# Mutating a minibinder against a UPF0297 protein

The starting design was a 68-residue helical minibinder directed at the UPF0297 protein of Frankliniella fusca, possibly a single domain of it. All structures and binding effects were predicted in silico, not measured.

Target: MLHSRAYNNRHRSVLHNLVTHMQSTKNLRIERAVPEADSRLMPDLVVIDNDRKLAIIVDVACPFDNRQDAFLEKRNEKISKYTPICNILKTKGYRAIVDAVLVGSLGSWDPANFQALNLLGIPKHRKEHLIRKSISDVIRWSRDVDVEHMCGHRQYSKDVVLDLNQ

Starting design: MKKLSEKEFAKEVLKLFGNKEIYTDEDVEKLIKKFPDFLFENLGVKPGQNLETVAIMIENIVEQYEKR

The two are predicted to dock like this:
Amino acid sequence: MLHSRAYNNRHRSVLHNLVTHMQSTKNLRIERAVPEADSRLMPDLVVIDNDRKLAIIVDVACPFDNRQDAFLEKRNEKISKYTPICNILKTKGYRAIVDAVLVGSLGSWDPANFQALNLLGIPKHRKEHLIRKSISDVIRWSRDVDVEHMCGHRQYSKDVVLDLNQ
Amino acid sequence: MKKLSEKEFAKEVLKLFGNKEIYTDEDVEKLIKKFPDFLFENLGVKPGQNLETVAIMIENIVEQYEKR
Repeated sequence: MLHSRAYNNRHRSVLHNLVTHMQSTKNLRIERAVPEADSRLMPDLVVIDNDRKLAIIVDVACPFDNRQDAFLEKRNEKISKYTPICNILKTKGYRAIVDAVLVGSLGSWDPANFQALNLLGIPKHRKEHLIRKSISDVIRWSRDVDVEHMCGHRQYSKDVVLDLNQ
Repeated sequence: MKKLSEKEFAKEVLKLFGNKEIYTDEDVEKLIKKFPDFLFENLGVKPGQNLETVAIMIENIVEQYEKR
């Protein structure tokens, strides 16, 4: 079974773009547990700002964007996954919010992402580049996923001739 | 009315409330009444949206301006 480097790079490209376009990463945690909520879950992005009593949780996903409701379903899935963390943080006095950034594997952008960008403090003048780069990165890695599938699934049937030394 | 930039909006917020770290629900309600086009169209606030979420977005905009 092939280990998909392209799937990992696709997701991490979007995550990287979010981080590099944020105004400040001072209070940012990336792929780390949230001990304040007694949780071992590791959201992609967590902002914990004790001065503002702020707790923002944002996850990234690249769902197959074959239907309009695919984004809504994936967003609700991510929100439901981290809502227990959010609830615990609220009992500790945090202004806690969960959201997601979703870029369809075929290159579509979920308009609901804009609220997540605003929650992360990404300035308006950076959003266009962030969006274009994230869509471009997802499309590039989705092609690499397809190539890995074709090479892994059909390599034997098409490349038997290339096994010349056996 | 002219389309407000985030910088112009931040200046108006500072005029109305001064430099606050945390804006209250009441502050947000006043800003929605005064700048509905910015909040609903530019910032993407939806009817019935949690005022705390809107406050956080406003705080982030103001912070961007202050750090300049």

The binder presented helix 4 to the target. Its I56 lay against target L54, I56, R95, I97 and L119, while its E52, E59 and E63 formed salt bridges in the region of target R52 and R95. Binder N60 hydrogen-bonded to target R52 and the backbone of N118 and L119. Helices 1 and 3 and the loops added further contacts.

Each trial mutated the best binder so far, called the reference, and was compared with it.

Trial 1. The E21K variant was predicted to bind more strongly than the starting design. The loop glutamate had only grazed target D51 and R52, and the lysine grazed R52 alone. Such faint contacts explain little, though removing a negative charge near D51 may have helped. E21K was carried forward in the reference.

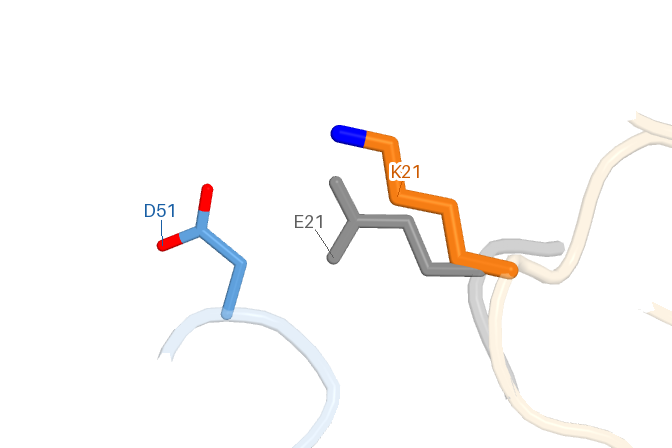
E21K near target D51, with the old side chain gray, the new one orange and target residues blue. Each close-up shows one of several predicted models, with close polar atoms joined by dashes; the text goes by what most predictions agree on, which may be fewer bonds.

Trial 2. Variant E6D behaved in the model as a severely compromised binder. In helix 1, E6 had rested against target K124 and hydrogen-bonded to its backbone, whereas aspartate scarcely reached it. The binder shifted, losing packing against target R95, I97 and P123. Since the charge was conserved, side-chain length probably mattered.

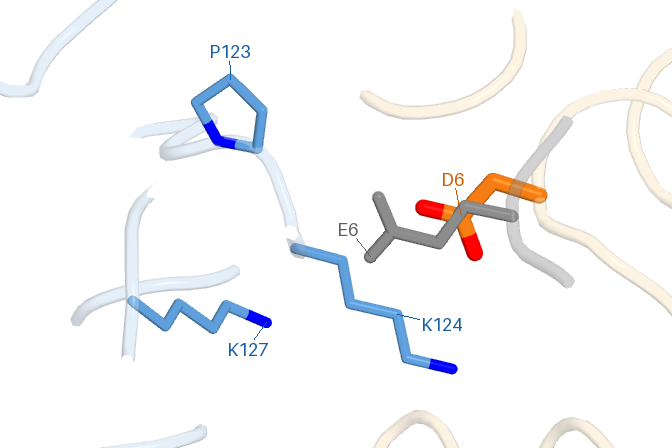
E6D with target P123, K124 and K127.

Trial 3. In the model, L43H appeared to leave the binder far worse at binding. The helix 3 leucine had leaned on target N118, and histidine kept that contact and added a hydrogen bond. Despite some gains elsewhere, binder I22 and I56 lost contacts with target R52, and binder T53 left target I97. The ring may have disturbed the wider fit.

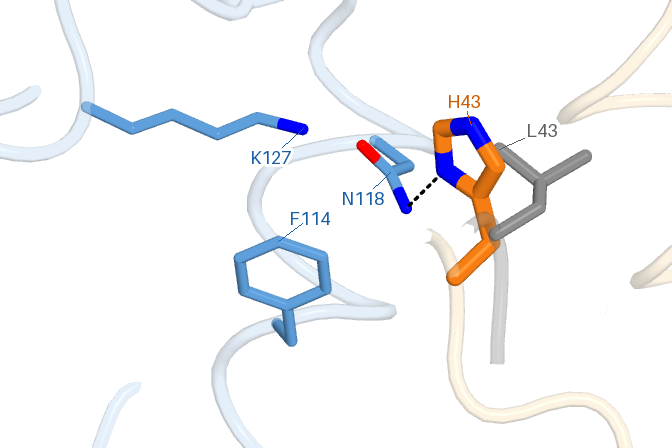
L43H with target F114, N118 and K127.

Trial 4. Following E59Q, predicted binding was sharply reduced. In helix 4, E59 had lain against target R52 and formed salt bridges with R52 and R95. The variant had no reliable bound arrangement from which to read contacts. Glutamine is similar in size but neutral, suggesting that the arginines needed a charged partner.

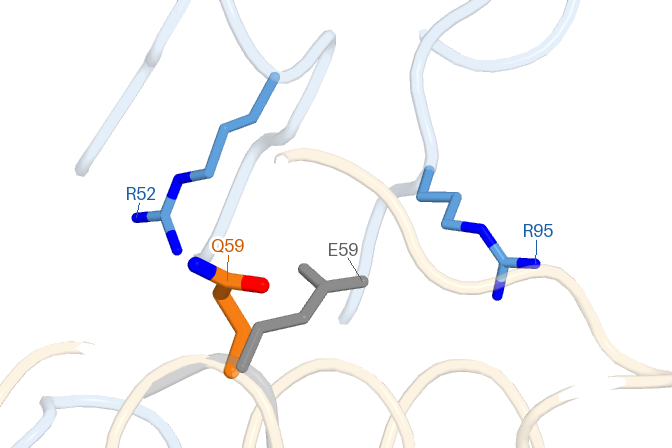
E59Q with target R52 and R95.

Trial 5. With E59D, affinity was expected to fall steeply, and the binder could not be placed with confidence. Aspartate retains the charge that paired with target R52 and R95 but is one methylene shorter. Together with trial 4, this implied that the position needed both charge and reach.

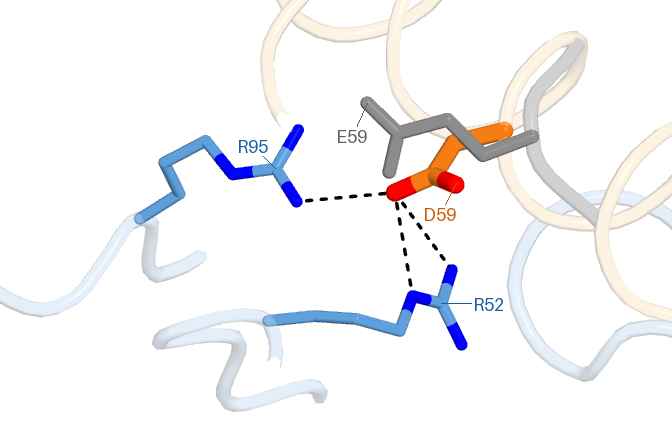
E59D with target R52 and R95.

Trial 6. The E52W variant was predicted to bind about as well as the reference. In helix 4, glutamate had packed against target R95, and tryptophan extended this contact to A96 and I97. However, binder I56 lost its packing against target R95 and I97, so gain and loss may have cancelled. The mutation was not retained.

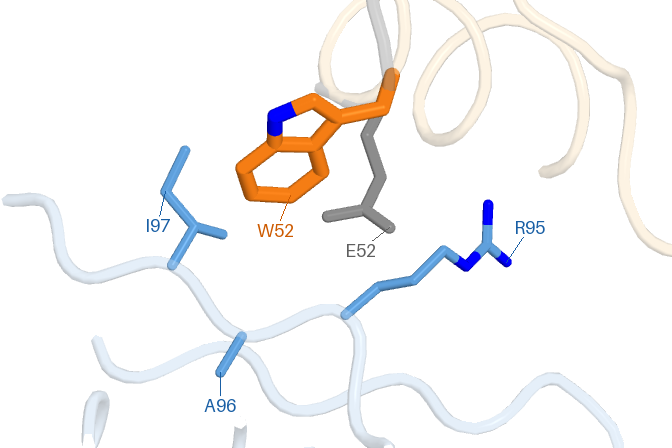
E52W with target R95, A96 and I97.

Trial 7. The Q64L variant showed computed binding on par with the reference. Near the end of helix 4, leucine touched target Q23 and P123 just as glutamine had. The amide therefore seemed dispensable, although a nonpolar replacement offered no evident advantage. Q64 was kept.

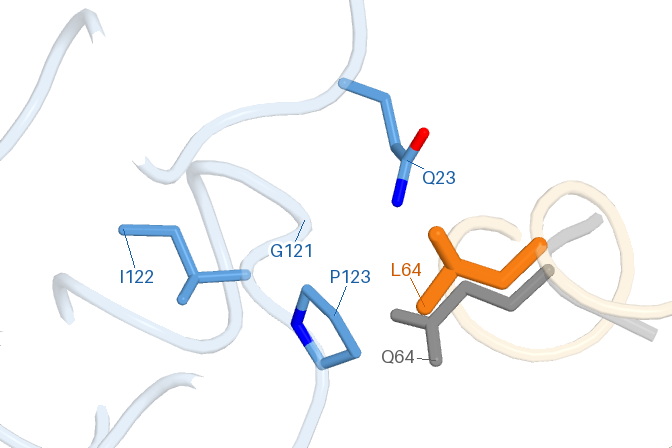
Q64L with target Q23, G121, I122 and P123.

Trial 8. Variant M57D was modelled as a greatly weakened binder. The helix 4 methionine had covered target N118 and L119, but aspartate reached only N118. Binder N42 gained a hydrogen bond to target K124, while binder E6 lost its packing there and binder I56 left target R95. A short, charged side chain was probably a poor substitute for nonpolar contact with L119.

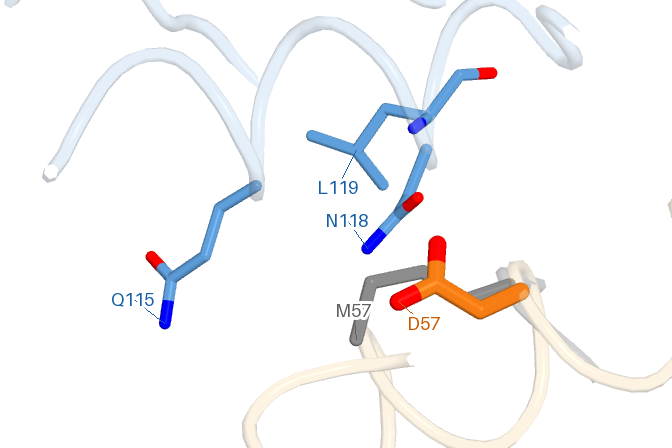
M57D with target Q115, N118 and L119.

Trial 9. I56Y appeared in the model to leave the binder much worse at binding, with no dependable position on the target. The helix 4 isoleucine had nestled among target L54, I56, R95, I97 and L119, its backbone hydrogen-bonding to target R52. Tyrosine was plausibly too bulky for this largely hydrophobic patch.

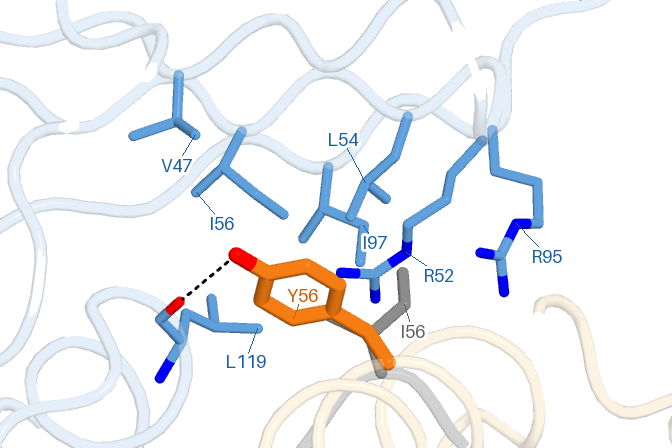
I56Y with target V47, R52, L54, I56, R95, I97 and L119.

Trial 10. Following N42F, computed binding was reduced. The helix 3 asparagine had only brushed target K124, whereas phenylalanine packed against it. The added contact does not explain the loss, though the ring could not accept a hydrogen bond from lysine as an amide can.

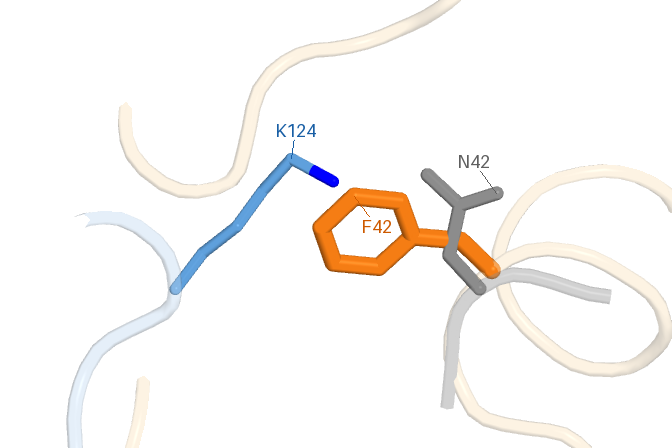
N42F with target K124.

Trial 11. With Q49Y, affinity was predicted to drop sharply. The loop glutamine had hydrogen-bonded to target Q115, and the variant yielded no trustworthy complex. Tyrosine can also form hydrogen bonds, but its rigid ring may have been unable to reproduce the geometry of the flexible amide.

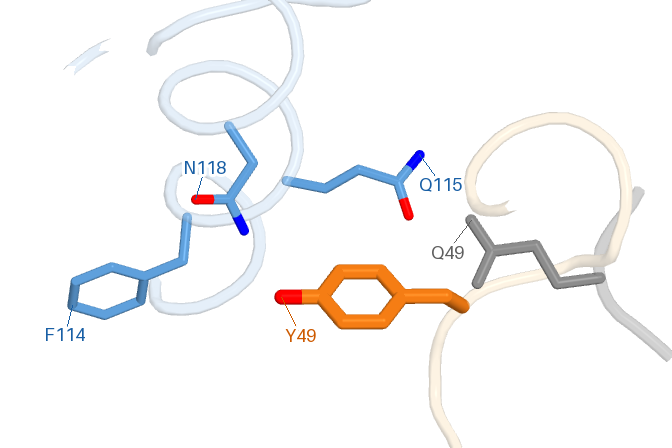
Q49Y, laid onto the earlier design's pose, with target F114, Q115 and N118.

Trial 12. The M57A variant was expected to bind far less well. Where methionine had packed against target N118 and L119, alanine hardly met N118. Neighboring contacts rearranged, and binder I56 lost its backbone hydrogen bond to target R52. Because alanine is uncharged, loss of the long nonpolar side chain was the likeliest cause shared with M57D.

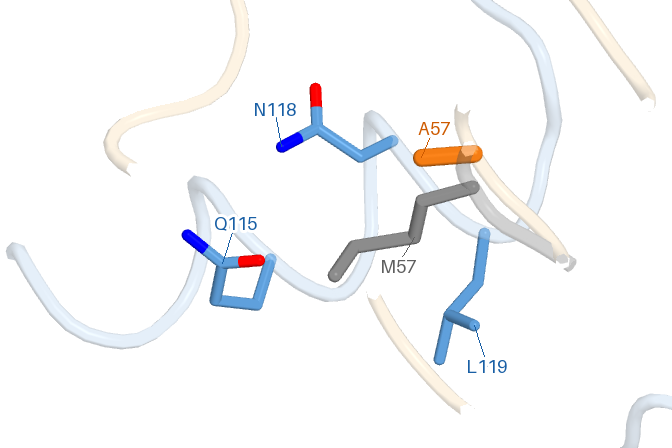
M57A with target Q115, N118 and L119.

Trial 13. The L16E variant showed stronger predicted binding than the reference. Neither side chain at this helix 1 position made steady contact with the target. Binder N42 gained a hydrogen bond to target K124, but that bond had also appeared in much weaker variants, so the contacts leave the gain unexplained. L16E joined E21K in the reference.

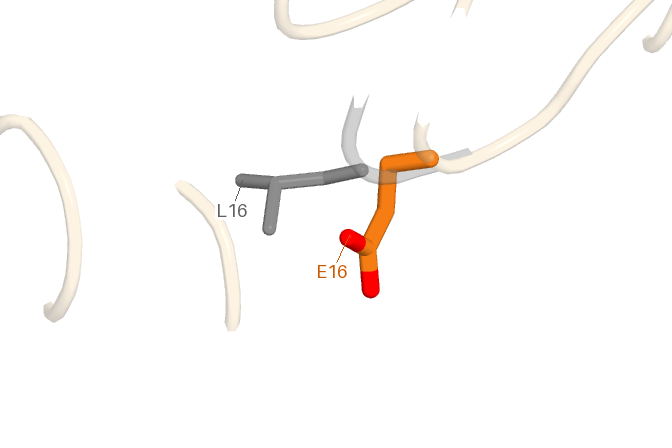
L16E, with no target residue close enough to be drawn.

Trial 14. Variant I56L behaved computationally as a badly compromised binder, without a credible bound pose. Isoleucine had packed against target L54, R95, I97 and L119. Leucine has the same size and similar hydrophobicity but branches farther from the backbone, suggesting that the patch selected for shape.

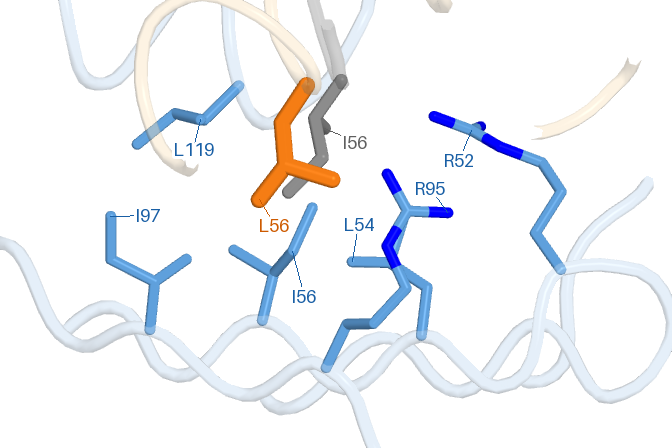
I56L with target R52, L54, I56, R95, I97 and L119.

Trial 15. In the model, Q64H left the binder worse at binding. In this reference, glutamine touched target P123, and histidine also reached Q23. Binder E6 and E52 gained polar contacts, but binder I22, N42 and L43 lost their contacts with target R95, K124 and N118, respectively. Since leucine had been tolerated, the rigid, polar ring may have unsettled the fit.

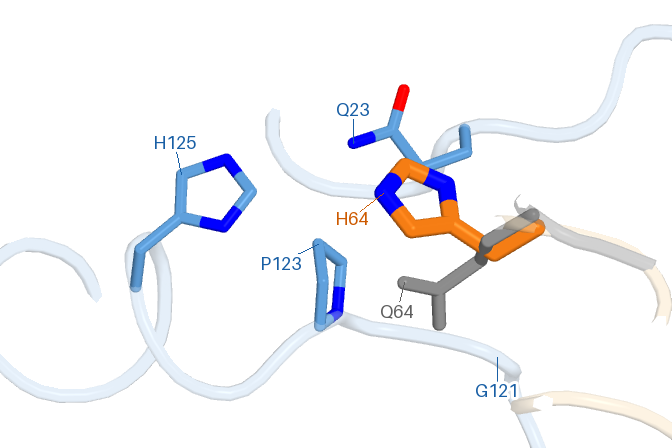
Q64H with target Q23, G121, P123 and H125.

Trial 16. Following I56E, predicted binding was greatly reduced, and no convincing complex emerged. Glutamate would have put a charge where isoleucine met target L54, I97 and L119, a cost that nearby R52 and R95 apparently could not offset. As with tyrosine and leucine, it probably also lacked the required shape.

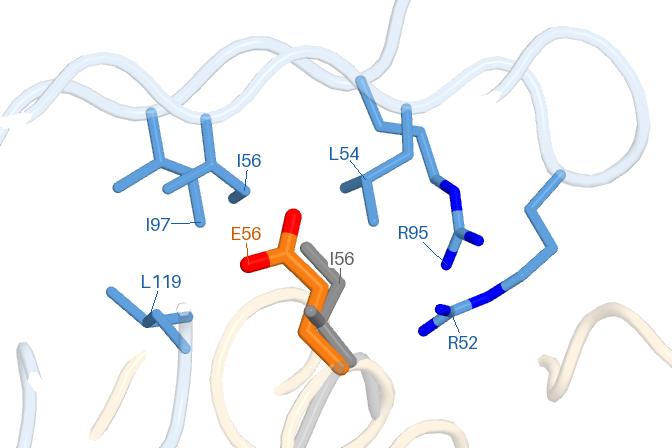
I56E, laid onto the earlier design's pose, with target R52, L54, I56, R95, I97 and L119.

The best design overall carried L16E and E21K and was predicted to bind far better than the starting design. In its confidently modelled interface, binder K21 formed a salt bridge with target D51, supporting an electrostatic reading of trial 1.

Final design: MKKLSEKEFAKEVLKEFGNKKIYTDEDVEKLIKKFPDFLFENLGVKPGQNLETVAIMIENIVEQYEKR

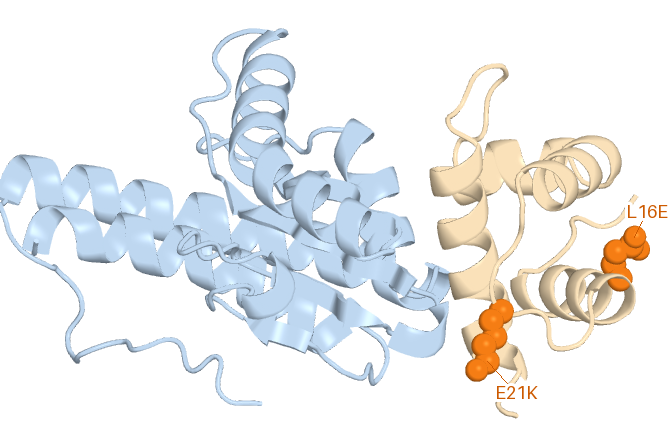
The final complex, with the target pale blue, the binder pale orange and the mutated L16E and E21K side chains as orange spheres.

For this target, the predictions favored an interface built on binder helix 4. They favored isoleucine at 56 for the patch around target L54, I97 and L119, a long nonpolar side chain at 57 beside target N118, and glutamate at 59 for target R52 and R95. Binder N60 and E63 also engaged target R52 but were not tested.

Around that center, the predictions favored binder E6 and N42 near target K124, binder L43 against target N118, and binder Q49 paired with target Q115. The gains came from the periphery, with lysine at binder 21 near target D51 and glutamate at 16. Binder positions 52 and 64 allowed some variation. The changes to avoid were shortening the side chains at 6, 57 or 59, neutralizing 59, replacing I56 even with leucine, and introducing the aromatic rings tried at 42, 43, 49 and 64.